Interviewer: The target is a DRBM domain-containing protein from Sistotremastrum: MDRLKTAIKEYTFSTSRNYLDQVNELAQQKQIDLTWGESRNGPNHDVVWQAWPIVAGKAYPDYNRAGKNIQEAKRNSAQEMISIQGTETK

The starting nanobody, numbered sequentially along its chain, is: QVQLQESGGGLVQAGGSLRLSCKASGITVSSAFMTWYRQAPGKERELVALIRTDGSTRTVDSVKGRFTISRDNVQNTVYLEMNNLKPEDTAVYYCNAFSYERNTPYWGQGTQVTVSS

Structure prediction before any mutation:
């Protein structure tokens, strides 16, 4: 995760392209093993998806986010990986 | 096997307070990544607050200073203390637990919070 966060911090993301695609491409360019965990919950008419990054086989639920479909959940997760974190209390 | 039971929702006037509870079984809250989400009518389910295994927390900007997440490891329960409630906080609130052992999240059934003006 640290290598990927450093790469993200140094990268210039385009606002005209899907951030999920750009994060996946960046990980590939840096030879970082990035995949996505996926979960579907609820009845077919009211389903919620979740997605989170898996880096070198380790899950990072800090970036777990929900969406109406799996692509939206992954986009929301990737957006969280890019953005400055919200208010943290330690 | 894993169960999350939310409670503490209800009807409250603007400016009021509520405390939501999420009692877990089949998973230990101190060893899981615990999160509160909410879903208003016609909107997507959105993150509200999270507490990590080390006890550190995060809240989203829209509820910063008003909502506090905490947990009681003895009762295996996570809380969301909600103060200065606003009509825009009206939603179903869901507890979510990510199990590091099973590498998967679990949802509760939700509890309704309604804030009237």
């Amino acid at each position: 995760m640290d290598r990927l966060k450093t790469a993200i911090k140094e990268y210039t993301f385009s606002t005209s392209r899907n951030y999920l695609d750009q994060v996946n491409e960046l990980a590939q360019q840096k030879q970082i093993d990035l995949t996505w965990g996926e979960s579907r919950n609820g009845p077919n008419h009211d389903v919620v998806w979740q997605a989170w990054p898996i880096v070198a086989g380790k899950a990072y639920p800090d970036y777990n986010r929900a969406g109406k479909n799996i692509q939206e959940a992954k986009r929301n997760s990737a957006q969280e990986m890019i953005s400055i974190q919200g208010t943290e209390t330690k | 096997q894993v169960q999350l039971q939310e409670s503490g929702g209800g009807l409250v006037q603007a400016g009021g307070s509520l405390r939501l509870s999420c009692k877990a079984s089949g998973i230990t809250v101190s060893s899981a990544f615990m999160t509160w989400y909410r879903q208003a009518p016609g909107k997507e389910r959105e993150l509200v607050a999270l507490i990590r295994t080390d006890g550190s927390t995060r809240t989203v900007d829209s509820v910063k200073g008003r909502f506090t997440i905490s947990r009681d490891n003895v009762q295996n329960t996570v809380y969301l203390e909600m103060n200065n409630l606003k009509p825009e906080d009206t939603a179903v609130y869901y507890c979510n637990a990510f199990s590091y052992e099973r590498n998967t999240p679990y949802w509760g059934q939700g509890t309704q919070v309604t804030v009237s003006s």

Designer: All structures here are computer models, and the binding outcomes are predicted from them, not measured.

Interviewer: Good or bad for binding: F33→M, F98→T and Y100→S in the nanobody?

Designer: Predicted to be very bad. F33 in CDR1 and F98 and Y100 in CDR3 all rest against target P61, and F98 also meets target W52. The mutant has no reliable pose. Stripping the aromatic rings from around a proline plausibly hurts, though no single mutation can be blamed.

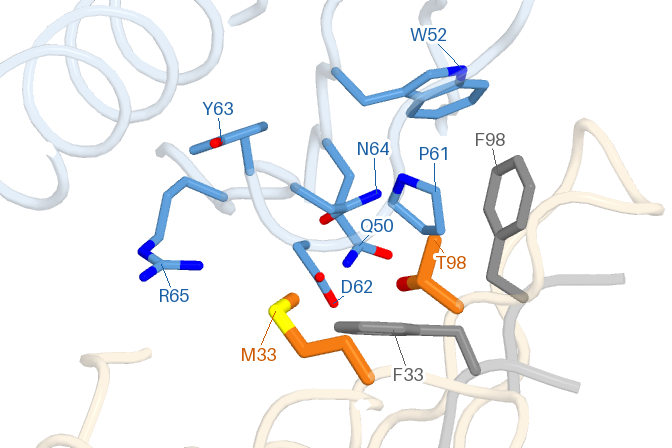
F98→T and F33→M near target W52, P61 and D62, with old side chains gray, new ones orange and target residues blue. Only one of the repeated predictions is pictured each time, with dashes for its possible hydrogen bonds; only those that persist from model to model count as bonds in the text.

Interviewer: Do F33→M, T59→Q and N103→W make the association less stable?

Designer: Yes, much less stable in the prediction. Besides removing the F33 ring, this alters T59, whose backbone pairs with target T87, and enlarges N103, which grazes target W52 and A59. No dependable pose emerges to separate their effects.

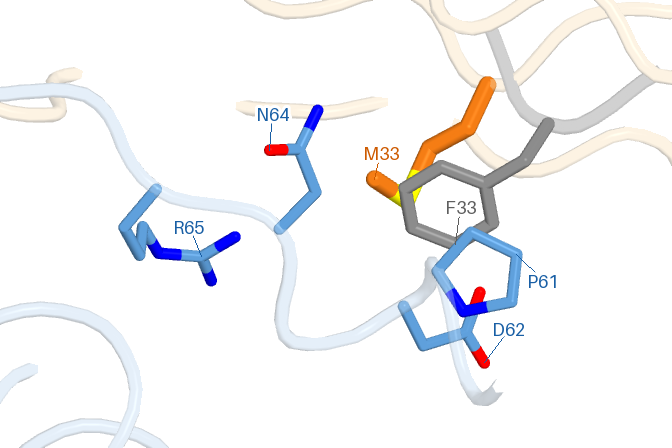
F33→M beside target P61 and D62.

Interviewer: Is R52→K with T104→Y and P105→N an upgrade?

Designer: No, a large predicted downgrade. In the template, our best design so far, R52 forms salt bridges with target D62 and E88, T104 brushes target S39, and P105 nestles against target S39, Q50 and W52. The mutant's contacts are too uncertain to interpret.

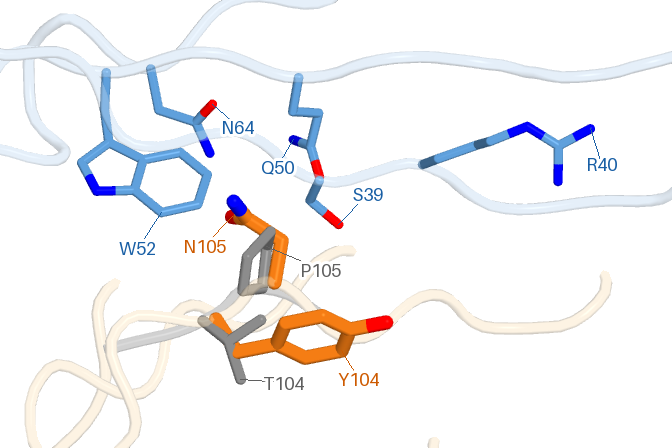
P105→N and T104→Y, laid onto the template's pose, near target S39, Q50 and W52.

Interviewer: Before I put Y100→W on the order sheet, does it hurt binding?

Designer: Yes, predicted binding suffers. Tryptophan keeps the packing against target P61 and adds a hydrogen bond to the backbone of target A59, so the contacts don't explain the loss.

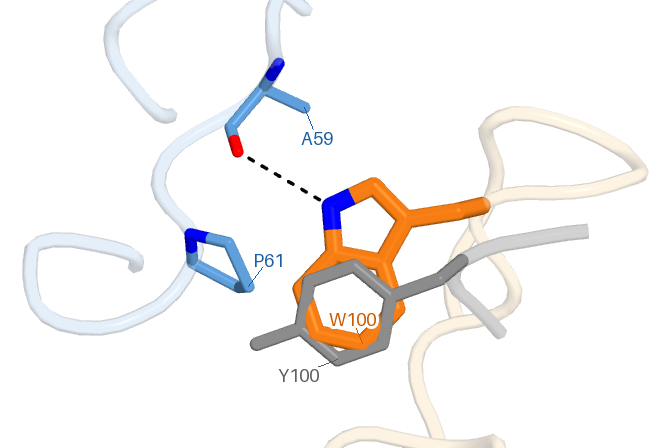
Y100→W beside target A59 and P61.

Interviewer: Is the mutant with F33→Y, S56→D and P105→I a stronger binder than the template?

Designer: No, it is predicted to be far weaker. All three original residues touch the target, S56 at target K90. The mutant cannot be placed reliably, leaving the added hydroxyl, the new charge and the lost proline ring all suspect.

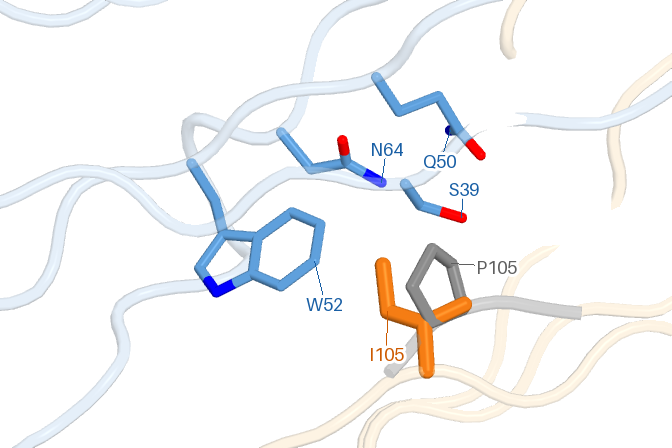
P105→I near target S39, Q50 and W52.

Interviewer: Is binding better after R52→H, or not?

Designer: Not better; it is predicted to be worse. Histidine still touches and hydrogen-bonds to target D62, but both salt bridges go, as do hydrogen bonds elsewhere to target N64, T87 and T89. A shorter, mostly neutral side chain probably serves the two acids poorly.

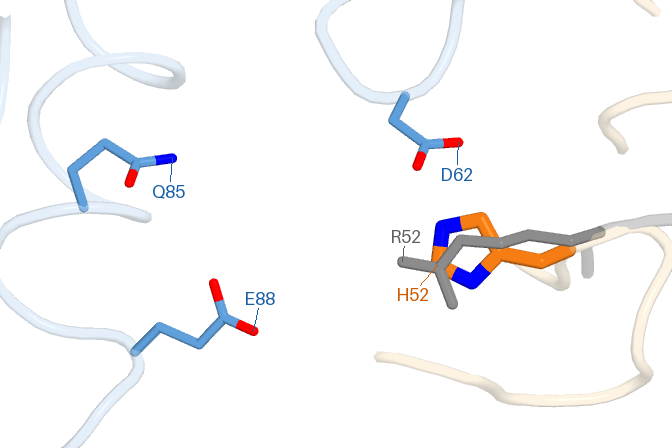
R52→H near target D62 and E88.

Interviewer: Good or bad for binding: R58→K?

Designer: Good, by prediction, and it becomes the template. This CDR2 residue keeps its salt bridge to target E80 and remains near the like charge of target R65. Lysine adds a hydrogen bond to the backbone of target Q85 and packing against target E88, which may explain the gain.

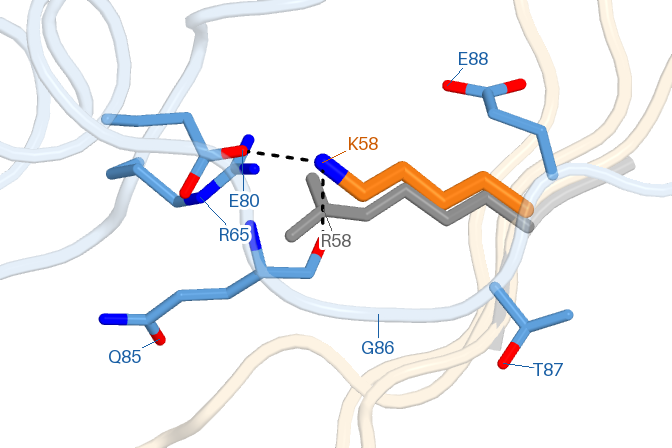
R58→K among target R65, E80, Q85 and E88.

Interviewer: Does K58→H make the association less stable?

Designer: Yes, the modelled association is less stable. Histidine only skims target E80, and binder T57 and T59 lose their backbone bonds to target T89 and T87. In this pose, lysine's reach and charge seem to help hold the target's tail.

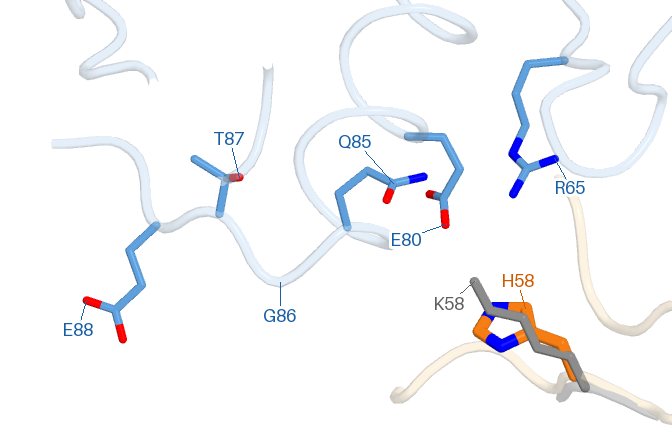
K58→H near target E80, Q85 and T87.

Interviewer: Is S56→D an upgrade?

Designer: No, a steep predicted downgrade. Serine only grazes target T89 in this template, and aspartate makes no lasting contact. Neighbouring T57 and T59 each lose a hydrogen bond to the target's backbone, suggesting that the acid unsettles CDR2's alignment with the tail.

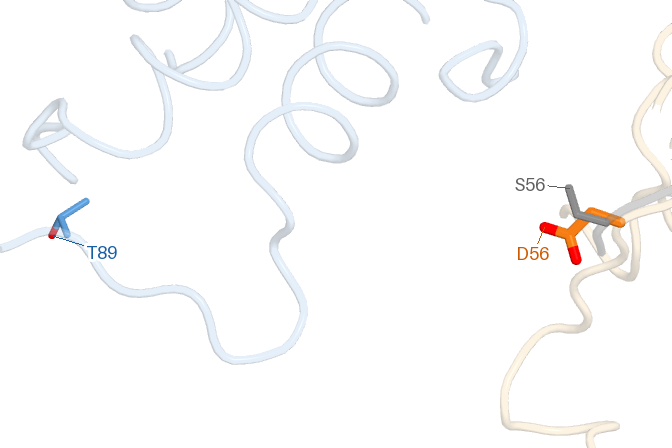
S56→D near target T89.

Interviewer: Before I order T57→D, Y100→G and P105→A together, do they hurt binding?

Designer: Yes, predicted binding suffers badly. Position 57 loses its hydrogen bonds to target T89, glycine gives up target P61, and alanine retains only glancing contact where proline sat snugly. Several patches weaken at once, so the blame can't be divided.

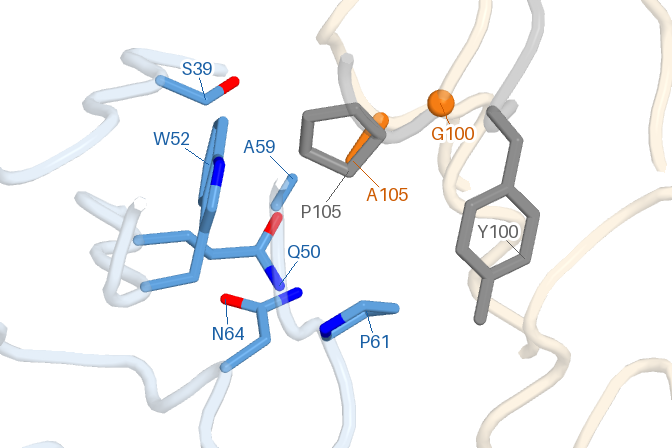
P105→A and Y100→G near target S39, Q50, W52 and P61.

Interviewer: Is the mutant with T53→S, R102→E and T104→R stronger than the template?

Designer: Yes, it is predicted to be stronger, and all three mutations carry forward. The contacts don't say why: positions 53 and 102 have no persistent partner before or after, and R104 merely brushes target W52, as threonine does.

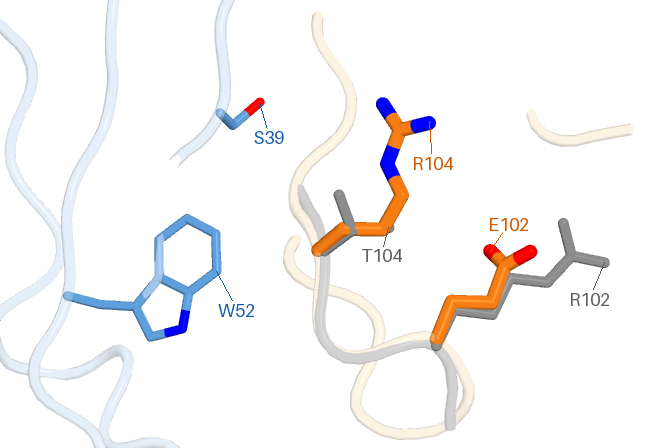
T104→R and R102→E, with target S39 and W52.

Interviewer: Is binding better after S56→Y, T57→E and P105→V, or not?

Designer: It is predicted to be far worse, with no trustworthy pose. Bulk and charge arrive where CDR2 pairs with target T89, while CDR3 loses the proline lying against target W52. Either region could be responsible.

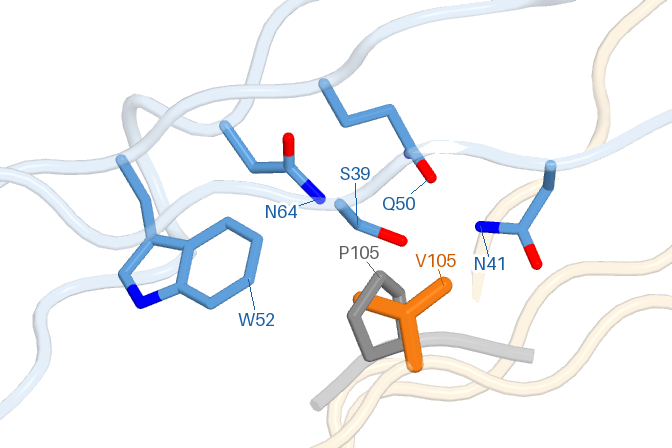
P105→V near target S39, Q50 and W52.

Interviewer: Good or bad for binding: F33→R, S56→H and N96→S?

Designer: Very bad, in the prediction. Arginine might seem suited to target D62, but it replaces a ring packed there, and serine may be too short to keep N96's hydrogen bond to target Q50. Without a credible pose, these remain guesses, as does any role for H56.

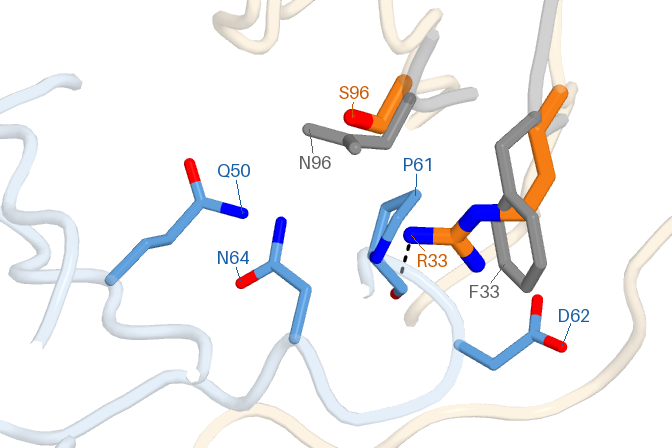
F33→R and N96→S near target Q50, P61 and D62.

Interviewer: Does E101→R make the association less stable?

Designer: Yes, computed stability falls. Neither side chain at this CDR3 position keeps contact with the target, so the contacts leave the cost of reversing its charge unexplained.

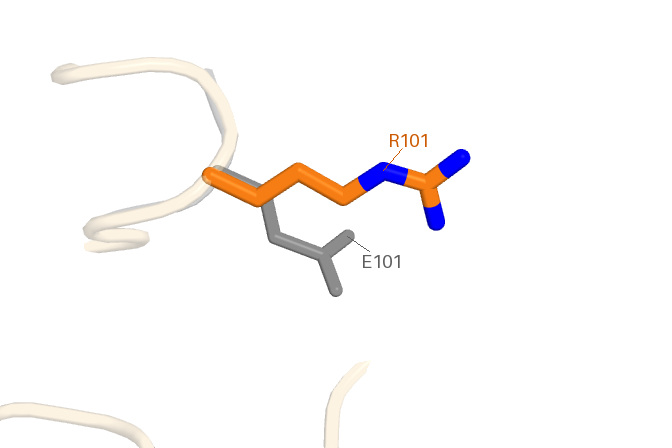
E101→R, with no target residue close enough to draw.

Interviewer: Is T57→L an upgrade?

Designer: No, more of a predicted sidegrade, so the template keeps threonine. Leucine adds packing against target T89 and preserves the backbone-to-backbone hydrogen bond with it. That bond needs no particular side chain, which may explain the tolerance.

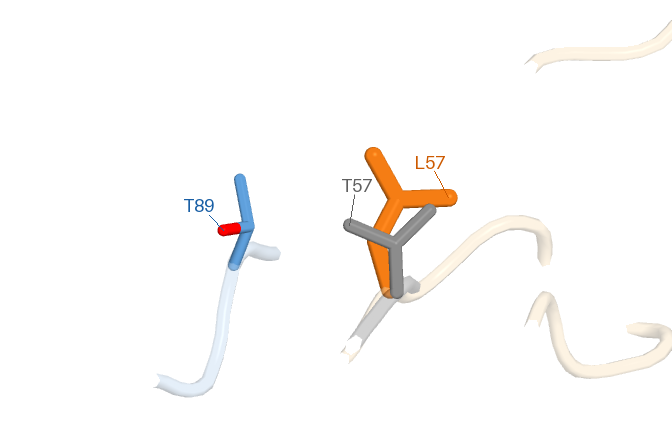
T57→L beside target T89.

Interviewer: Before R52→K goes on the order sheet alone, does it hurt binding?

Designer: Yes, predicted binding suffers greatly. Lysine keeps both salt bridges but loses the packing against target D62, while binder K58 and T59 lose contacts with the tail. Charge alone appears insufficient; arginine's broad, flat end may help seat CDR2.

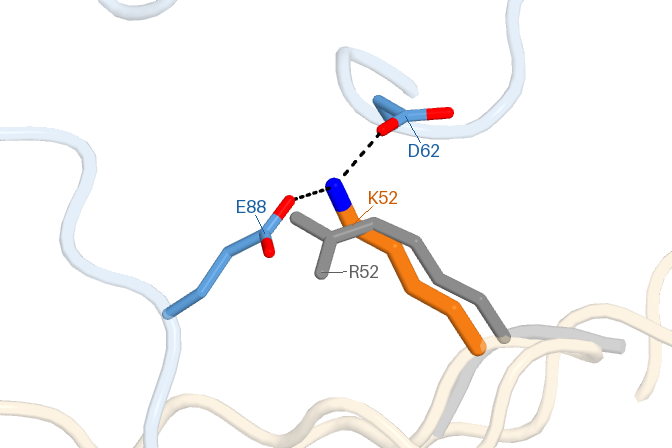
R52→K near target D62 and E88.

Interviewer: Is the mutant with T57→H, K58→G and R104→W a stronger binder?

Designer: Yes, it is predicted to be stronger and becomes the template. W104 lies against target S39 and W52, H57 keeps the backbone bond to target T89, and G58 gives up the salt bridge to target E80.

The pose also shifts. Binder Y37 moves its hydrogen bond from the backbone of target N64 to that of A66, F98 reaches target N64, and Y100 bonds to target D62. Meanwhile, R52 loses its bridge to target E88 and T59 its bond to target T87. New aromatic packing may outweigh these losses, but no mutation is tested alone.

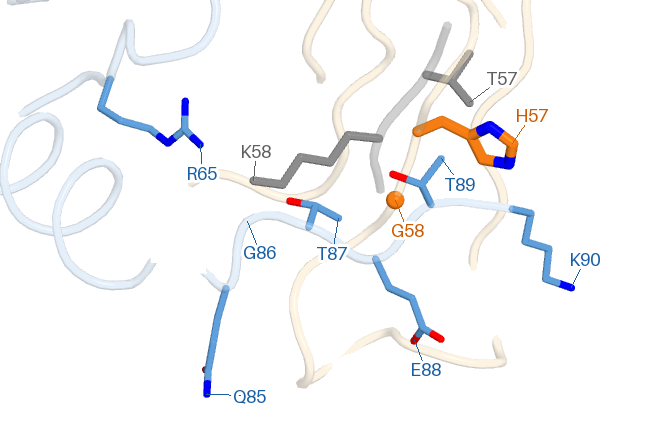
K58→G and T57→H along target T87, E88 and T89.

Interviewer: Is binding better after H57→T, G58→S and W104→R, or not?

Designer: Not better; it is predicted to be much worse. Arginine only grazes target W52, position 57 loses its backbone bond to target T89, and serine just skims the tail. This is the previous template with serine in place of K58, so it may suffer from having neither lysine's contacts nor tryptophan's.

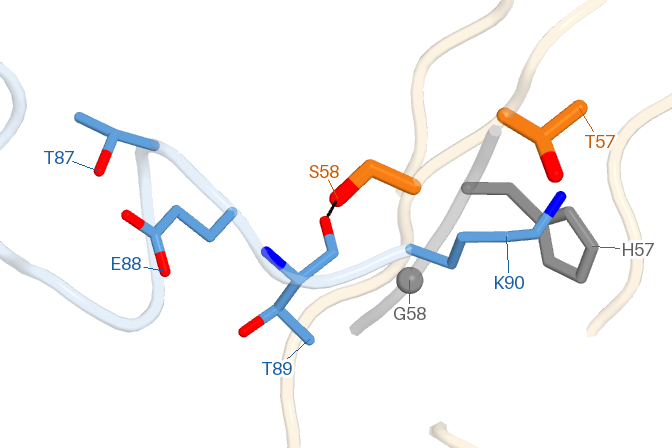
G58→S and H57→T near target T89 and K90.

Interviewer: Good or bad for binding: F33→L, H57→T and F98→L?

Designer: Predicted to be very bad, with no convincing pose. Both phenylalanines press against target P61, and leucine, though hydrophobic, lacks their flat faces. That hints that ring shape matters, although the mutation at 57, beside target T89, may contribute.

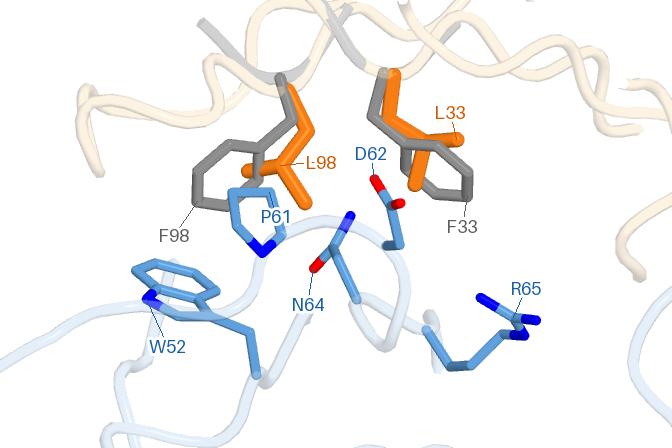
F98→L and F33→L, laid onto the template's pose, near target W52, P61 and D62.

Interviewer: Which design comes out best overall?

Designer: The one carrying T53→S, T57→H, R58→G, R102→E and T104→W, which is predicted to bind far better than the start and has a confidently modelled interface: QVQLQESGGGLVQAGGSLRLSCKASGITVSSAFMTWYRQAPGKERELVALIRSDGSHGTVDSVKGRFTISRDNVQNTVYLEMNNLKPEDTAVYYCNAFSYEENWPYWGQGTQVTVSS

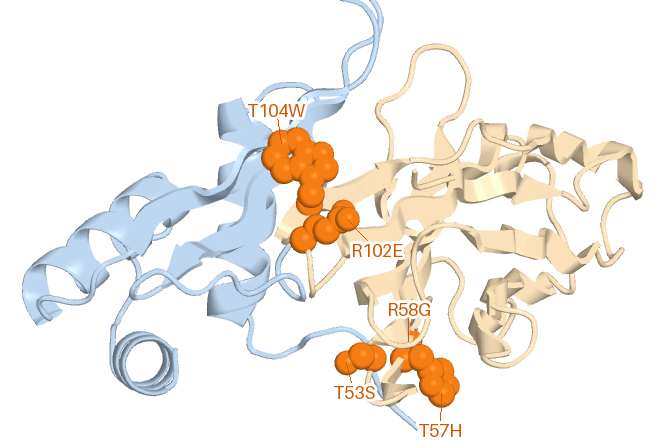
The final complex, with the target pale blue, the binder pale orange and side chains that differ from the start as orange spheres.

Interviewer: What does this target want from a binder?

Designer: The predictions favor aromatic F33, F98 and Y100 around target P61, and arginine at 52 against target D62. On the target's strands, they favor W104 and P105 over S39 and W52, with binder N96 and W107 hydrogen-bonding to target Q50. The evidence for 33, 96, 98, 104 and 105 comes only from combined mutations. Framework Y37 and E44 meet target A66 and K68, though they, like W107, are never varied.

Along the target's tail, the predictions favor backbone pairing between binder position 57 and target T89, which threonine, leucine and histidine all allow. Lysine suits position 58 in the earlier pose, and glycine works alongside H57 and W104. They disfavor lysine or histidine at 52, aspartate at 56, histidine at 58, tryptophan at 100, arginine at 101, and combinations that replace F33, F98 or P105.